# Nanobody mutants against a replication protein O domain protein

The target was the bacteriophage lambda Replication protein O N-terminal domain-containing protein from Lachnospiraceae.

Target sequence: MNGKFTCNSSAVTDEKLSRSAKWLYVVISYLYSQYGFKTGYFYRTNGQMLEDAGISPMTLKTAKKELVDNEYIKVWHHNTNENNKNIRVCFYSILK

Starting nanobody, numbered sequentially along the chain: EVQVVESGGGLVQPGGSLRLSCAASGFPPSDEVLVMGWYRQAPGNQHERVAIIGRDGQTLYPDSVKGRFTISRDNAKNTGYLQMNSLKSEDTAVYYCATLLLKRGNRLEDYWGQGTQVTVSS

Structure prediction before any mutation:
């Protein structure tokens, strides 16, 4: 998707957030603008989020926890099984 | 076919309470309702998210209703509820229930009800 989007600048200047958490917030804000505006949430597998954000699994885990702990986002999940593989779908909403 | 049906709307005086219900049906037992949400639309306005609840009970509210509205769900009945207290005239709107179902093949599909009118006036 080409174009511009806006996100809350408070995360960018928040010294409690690592550089990776700030980046993830920008990515989440973009995804929210594309897929979550109507319903107030969007969803991704961890694999999809890794690809969208271009970060490692450990970085995603750490950055996500930072954003949740500082009340920038709310995340919840559902695990499902298909063909003996567990698939986790994560749901994201922006709090601020 | 999947049906999402709202009930419990009506006319109420300011300060009053209403409880809306949302029943999801018409799908096999292997399908799961992952998210239930309430949205509202007043004439001339875009719709507004009112409350969201995940399957494990995680909730989200905008500031305009926080503390006055409570969403809950009964997973066994595939039914969600919106308890609306301390109602104000600005809460007047058509209230829609929306569900996100996890279907066979890990497909995720949204289903919306037809809406129920809530009117708050003296």

The structures and binding effects described here, however plausible, were computed and not measured.

Mutant 1. L34D, G54R and D110Y were made together. Leu34 in CDR1 had rested on target His78 and Phe91, while Gly54 and Asp110 only grazed target Trp76 and Tyr41, respectively. The replacements appeared to impair predicted binding severely, and the starting nanobody remained the working design. No reliable pose emerged. Burying a charge at position 34 may have been costly, but no replacement was tested alone.

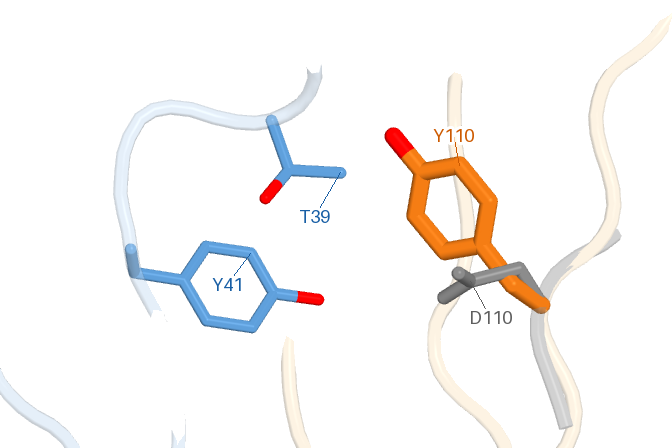
D110Y overlaid on the earlier pose near target Thr39 and Tyr41, with the old side chain gray, the new one orange and target residues blue. In every panel, a dashed line is a polar contact in that particular model; the text goes by what most predictions agree on, which may be fewer bonds.

Mutant 2. L108M changed a CDR3 leucine that lay against target Tyr43. It was predicted to strengthen binding greatly and entered the working design. Met108 kept Tyr43 and also reached target Val89, probably because its slender, flexible chain extends farther. The gain came even though binder Gln58 and Thr59 lost their hydrogen bonds to target Lys74.

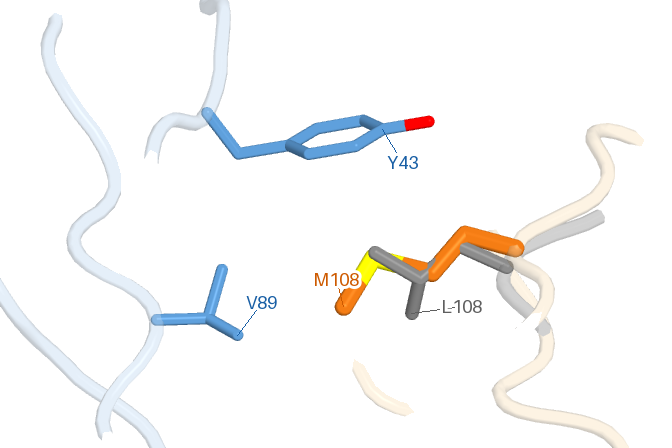
L108M with target Tyr43 and Val89.

Mutant 3. E32K, Q58E and M108L altered one residue in each CDR. Glu32 had hydrogen-bonded to target His78, Gln58 had leaned on target Trp76, and Met108 had spanned target Tyr43 and Val89. The result was modelled as a looser binder than the working design and was dropped. Lys32 found no lasting partner, Glu58 stayed on Trp76, and Leu108 lost Val89. Undoing L108M likely contributed to the loss.

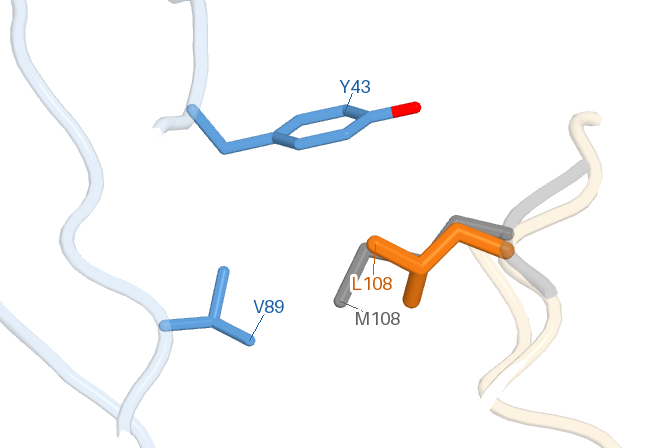
M108L with target Tyr43 and Val89.

Mutant 4. L100M replaced a CDR3 leucine seated among target Tyr41, Tyr43 and Phe91. By the prediction, it probably impaired binding, so Leu100 stayed. Met100 kept both tyrosines but lost Phe91, and a regained hydrogen bond from binder Gln58 to target Lys74 did not compensate. Leucine's forked tip seemed to fill this aromatic cluster better.

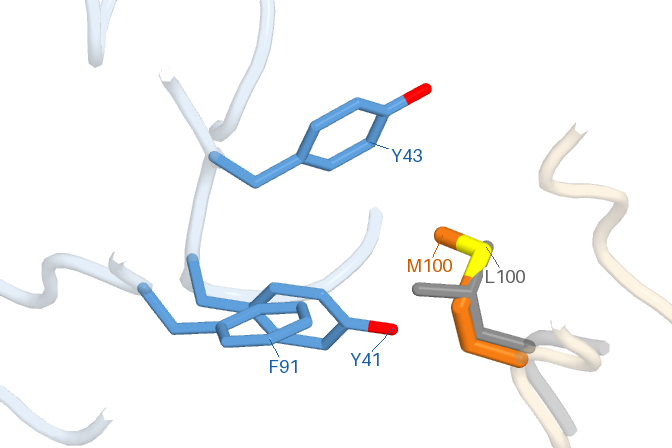
L100M with target Tyr41, Tyr43 and Phe91.

Mutant 5. I52Y changed a CDR2 residue that touched target Tyr41 and Trp76. The modelling suggested that it might render the nanobody far less potent at binding, and it was not kept. The mutant could not be placed on the target with confidence, perhaps because the tyrosine ring was too large for the space.

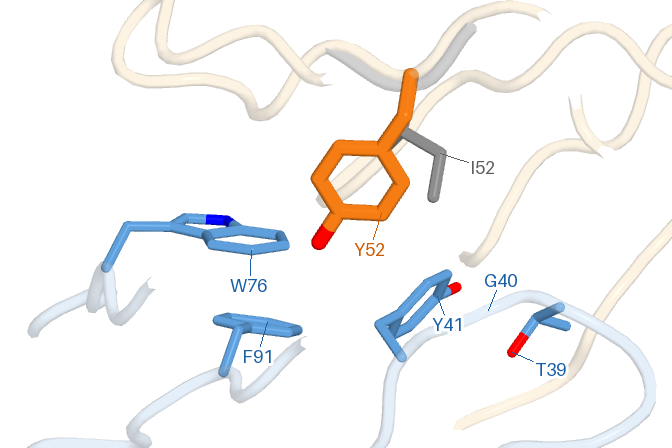
I52Y overlaid on the earlier pose near target Tyr41, Trp76 and Phe91.

Mutant 6. Q58M replaced the CDR2 glutamine lying on target Trp76. The outcome was a gain in predicted binding, and Met58 joined the working design. It touched target Lys74 as well as Trp76. A nonpolar chain presumably suited the indole ring and the lysine's hydrocarbon stem better than an amide did.

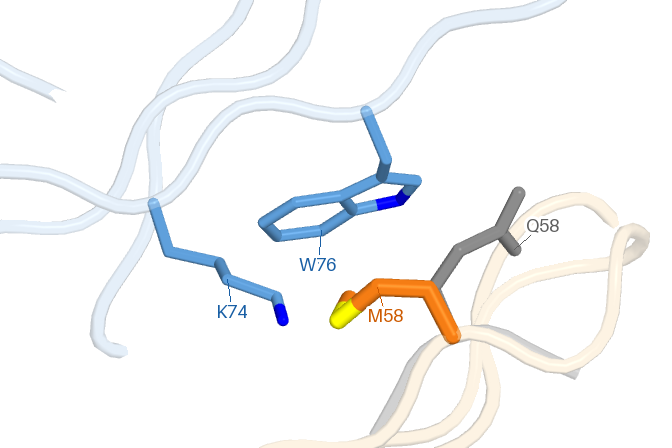
Q58M with target Lys74 and Trp76.

Mutant 7. L100A, L102S and M108W all fell in CDR3. Leu100 had filled the target's aromatic cluster, Leu102 had brushed target His78 and Thr80, and Met108 had covered target Tyr43 and Val89. The set appeared to weaken computed binding greatly and was discarded. Ala100 scarcely reached target Tyr41, Ser102 made no stable contact, and Trp108 kept methionine's partners. New contacts elsewhere, including backbone hydrogen bonds to target Lys74 and Glu82, did not offset the loss. A cavity at position 100 was a plausible cause, though it was not isolated.

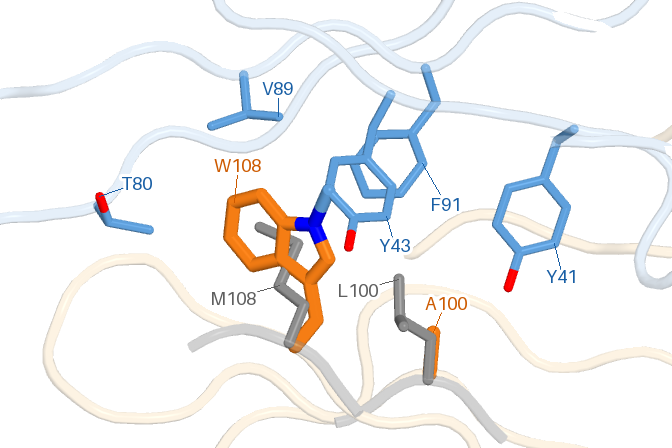
M108W and L100A with target Tyr41, Tyr43, Val89 and Phe91.

Mutant 8. L100I put an isomer in place of the leucine contacting target Tyr41, Tyr43 and Phe91. In our computations it was predicted to weaken binding sharply, and Leu100 was retained. Ile100 held only Tyr43. Moving the branch closer to the backbone probably spoiled the fit, suggesting that hydrophobicity alone was not enough here.

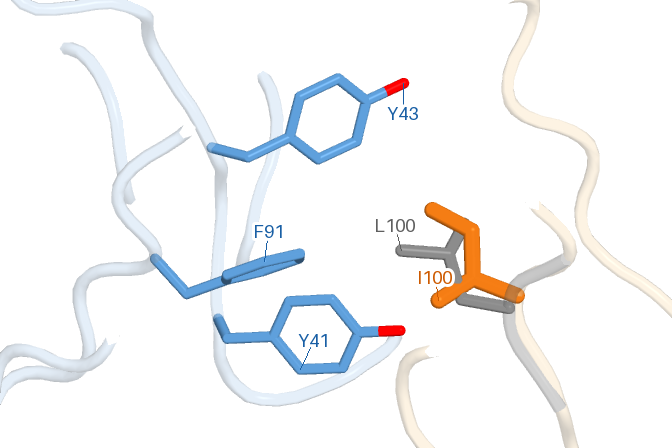
L100I with target Tyr41, Tyr43 and Phe91.

Mutant 9. V35I, M58E and M108L were evaluated together. Val35 in CDR1 had touched target Tyr41 and Phe91, Met58 target Lys74 and Trp76, and Met108 target Tyr43 and Val89. The mutant was predicted to be a much looser binder and was set aside. Ile35 added Trp76, but Glu58 lost Lys74 and Leu108 lost Val89. Binder Leu34 also left Phe91, and binder Arg49 lost a hydrogen bond to target Ser93. Removing both methionines could explain the result, leaving the effect of V35I uncertain.

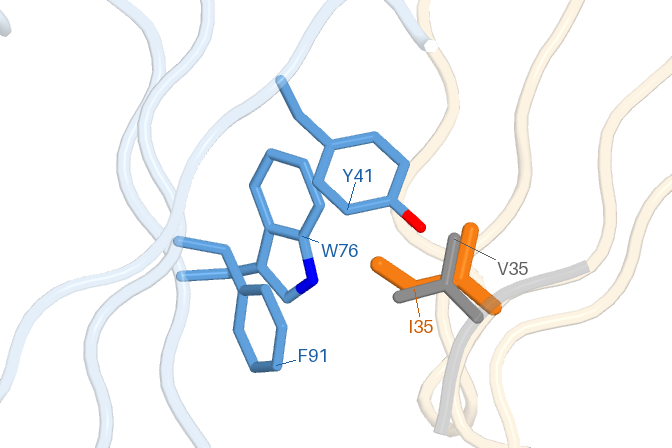
V35I with target Tyr41, Trp76 and Phe91.

Mutant 10. E32Y, I52L and N106F were combined. Glu32 had hydrogen-bonded to target His78, Ile52 had rested on target Tyr41, and Asn106 in CDR3 had hydrogen-bonded to target Thr80 and Glu82. As modelled, the set probably improved binding, and all three entered the working design. Tyr32 kept the hydrogen bond while also lying against His78, Leu52 stayed on Tyr41, and Phe106 settled on target Thr45, Thr80 and Ile87. Binder Leu102 closed onto Thr80, and binder Leu60 moved from target Lys74 to Leu95. The rings may have buried more surface, but no single replacement could be credited.

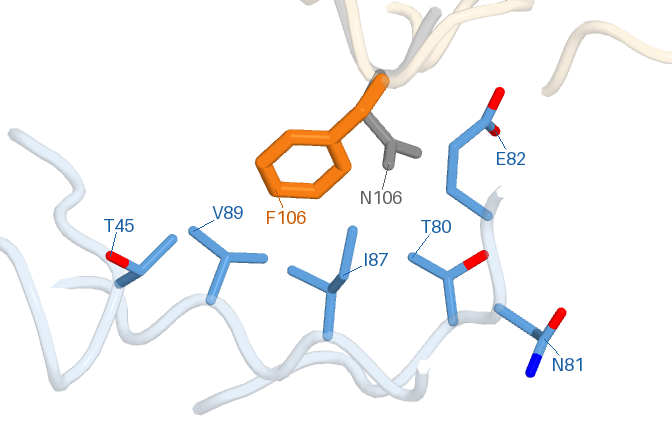
N106F with target Thr45, Thr80, Glu82 and Ile87.

Mutant 11. M108W, this time alone, replaced the methionine on target Tyr43 and Val89. The prediction was that it might make the nanobody a less potent binder, so Met108 stayed. Trp108 kept both partners and added target Phe91, but binder Leu34, Leu102 and Phe106 lost target Phe91, Thr80 and Thr45, respectively. The rigid indole seemed to gain its place by crowding its neighbours.

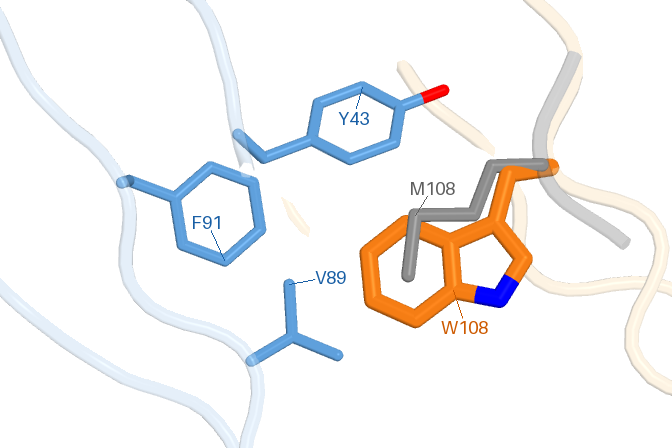
M108W with target Tyr43, Val89 and Phe91.

Mutant 12. D56W and L60F in CDR2 were paired with G105H in CDR3. Asp56 had skimmed target Trp76 and His77, Leu60 had met target Leu95, and the Gly105 backbone had hydrogen-bonded to target Glu82. The outcome was a large loss of predicted binding, and none was kept. All three added bulk, but without a dependable pose the contacts offered no explanation.

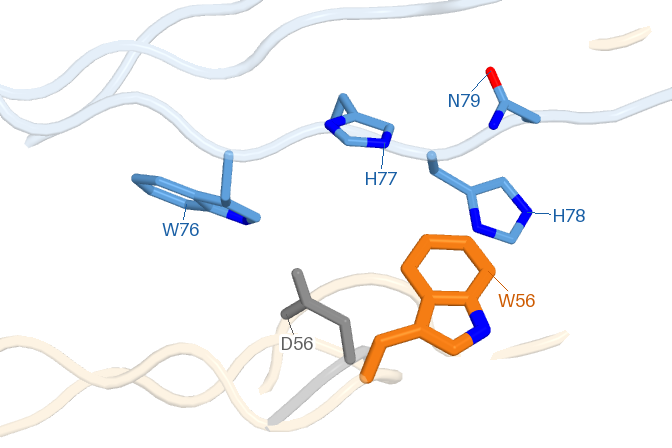
D56W overlaid on the earlier pose near target Trp76, His77, His78 and Asn79.

Mutant 13. L34F changed the CDR1 leucine against target His78 and Phe91. It appeared to impair modelled binding badly, and Leu34 remained. Phe34 touched the same residues, but binder Arg49 lost its hydrogen bond to target Ser93, and binder Leu60 shifted from target Leu95 to Lys74. The ring may have nudged the whole nanobody, although these changes hardly explained so large a loss.

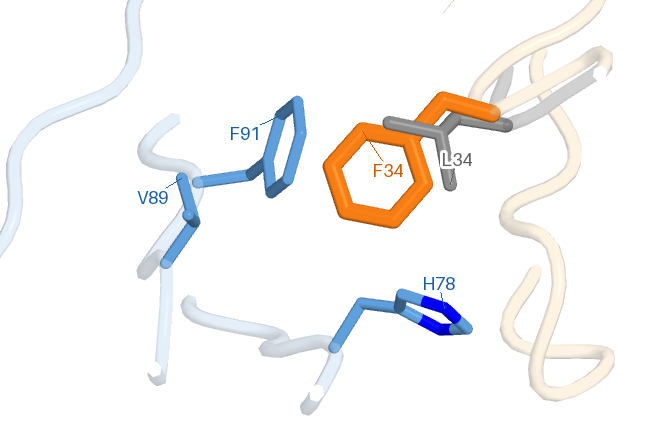
L34F with target His78, Val89 and Phe91.

Mutant 14. Y32F, L34R and L100R replaced the tyrosine bonded to target His78 and the two leucines that shared target Phe91. They were predicted to weaken binding greatly and were rejected. The nanobody took a different pose, with Phe32 disengaged, both arginines on target Trp23, and Arg100 hydrogen-bonded to the backbone of target Asp52. The original aromatic site probably could not accommodate the long, charged side chains.

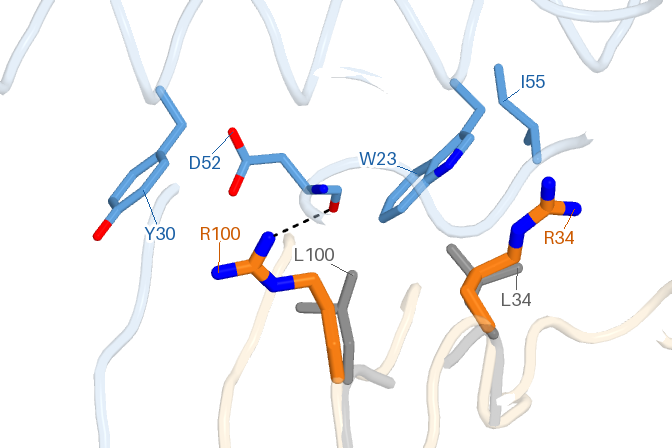
L100R and L34R near target Trp23, Tyr30, Asp52 and Ile55, with the old binder overlaid on the new pose.

Mutant 15. D56E, L100P and D110T were tested next. Leu100 had occupied the target's aromatic cluster, while Asp56 lightly touched target Trp76 and His77, and Asp110 target Thr39 and Tyr41. The result was computed to be a far looser binder and was not carried forward. Glu56 gained a hydrogen bond to target His78, but Pro100 only grazed Tyr41 and Thr110 had no persistent contact. Binder Met108 traded target Val89 for Phe91. Losing Leu100 was the likeliest cause, given the single replacements tried there.

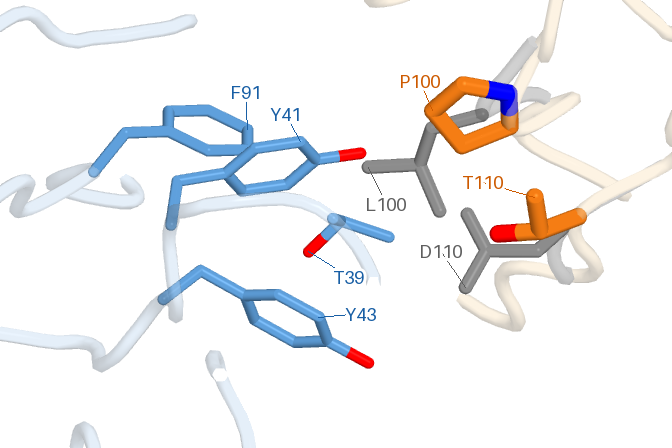
L100P and D110T with target Thr39, Tyr41, Tyr43 and Phe91.

Mutant 16. G105R replaced the CDR3 glycine whose backbone hydrogen-bonded to target Glu82. It probably made no real difference to predicted binding, and the working design kept Gly105. Arg105 lost that bond and made only glancing contact with Glu82, so the opposite charges apparently formed no stable salt bridge.

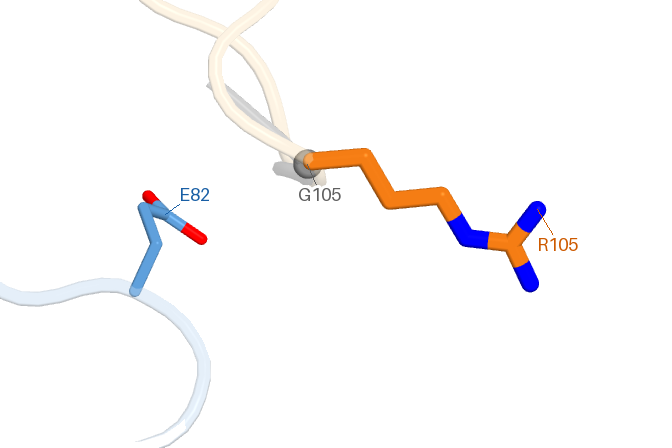
G105R with target Glu82.

The best design overall was mutant 10, which carried E32Y, I52L, Q58M, N106F and L108M. It had a confidently modelled interface and was predicted to bind far better than the starting nanobody.

Final sequence: EVQVVESGGGLVQPGGSLRLSCAASGFPPSDYVLVMGWYRQAPGNQHERVALIGRDGMTLYPDSVKGRFTISRDNAKNTGYLQMNSLKSEDTAVYYCATLLLKRGFRMEDYWGQGTQVTVSS

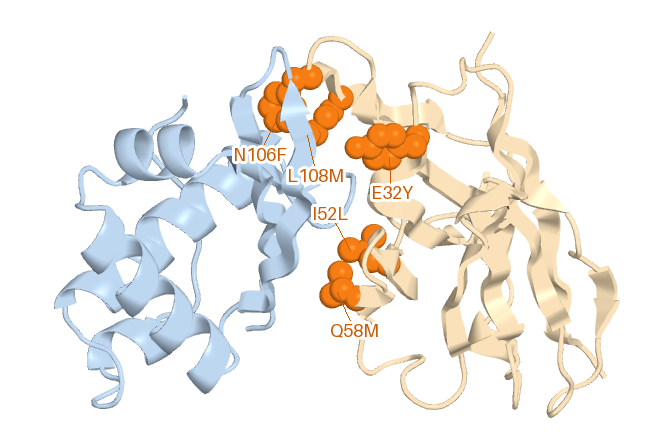
The final complex, with the target pale blue, the binder pale orange and side chains that differ from the start as orange spheres.

The predictions favored closely fitted nonpolar side chains across the target's strands. At the centre, binder Leu100, Leu34 and Val35 covered the cluster of target Tyr41, Tyr43 and Phe91, with leucine preferred at both 34 and 100 and leucine or isoleucine alongside at 52. Flexible methionines were favored at binder position 108, on target Tyr43 and Val89, and at 58, on target Lys74 and Trp76. Binder Tyr32 on target His78 and binder Phe106 on target Thr45, Thr80 and Ile87 were favored as a set with Leu52. Framework residues Tyr39, His47, Arg49 and Trp112 of the binder held the target loop from Lys38 to Gly40 and were never varied.

The predictions argued against reshaping binder position 100, even conservatively, and against aromatic rings at 34, 52 or 108. Combinations that put charge at 34 or 100, or shortened the side chain at 100, also fared poorly. An added hydrogen bond was not expected to make up for lost packing on the aromatic cluster.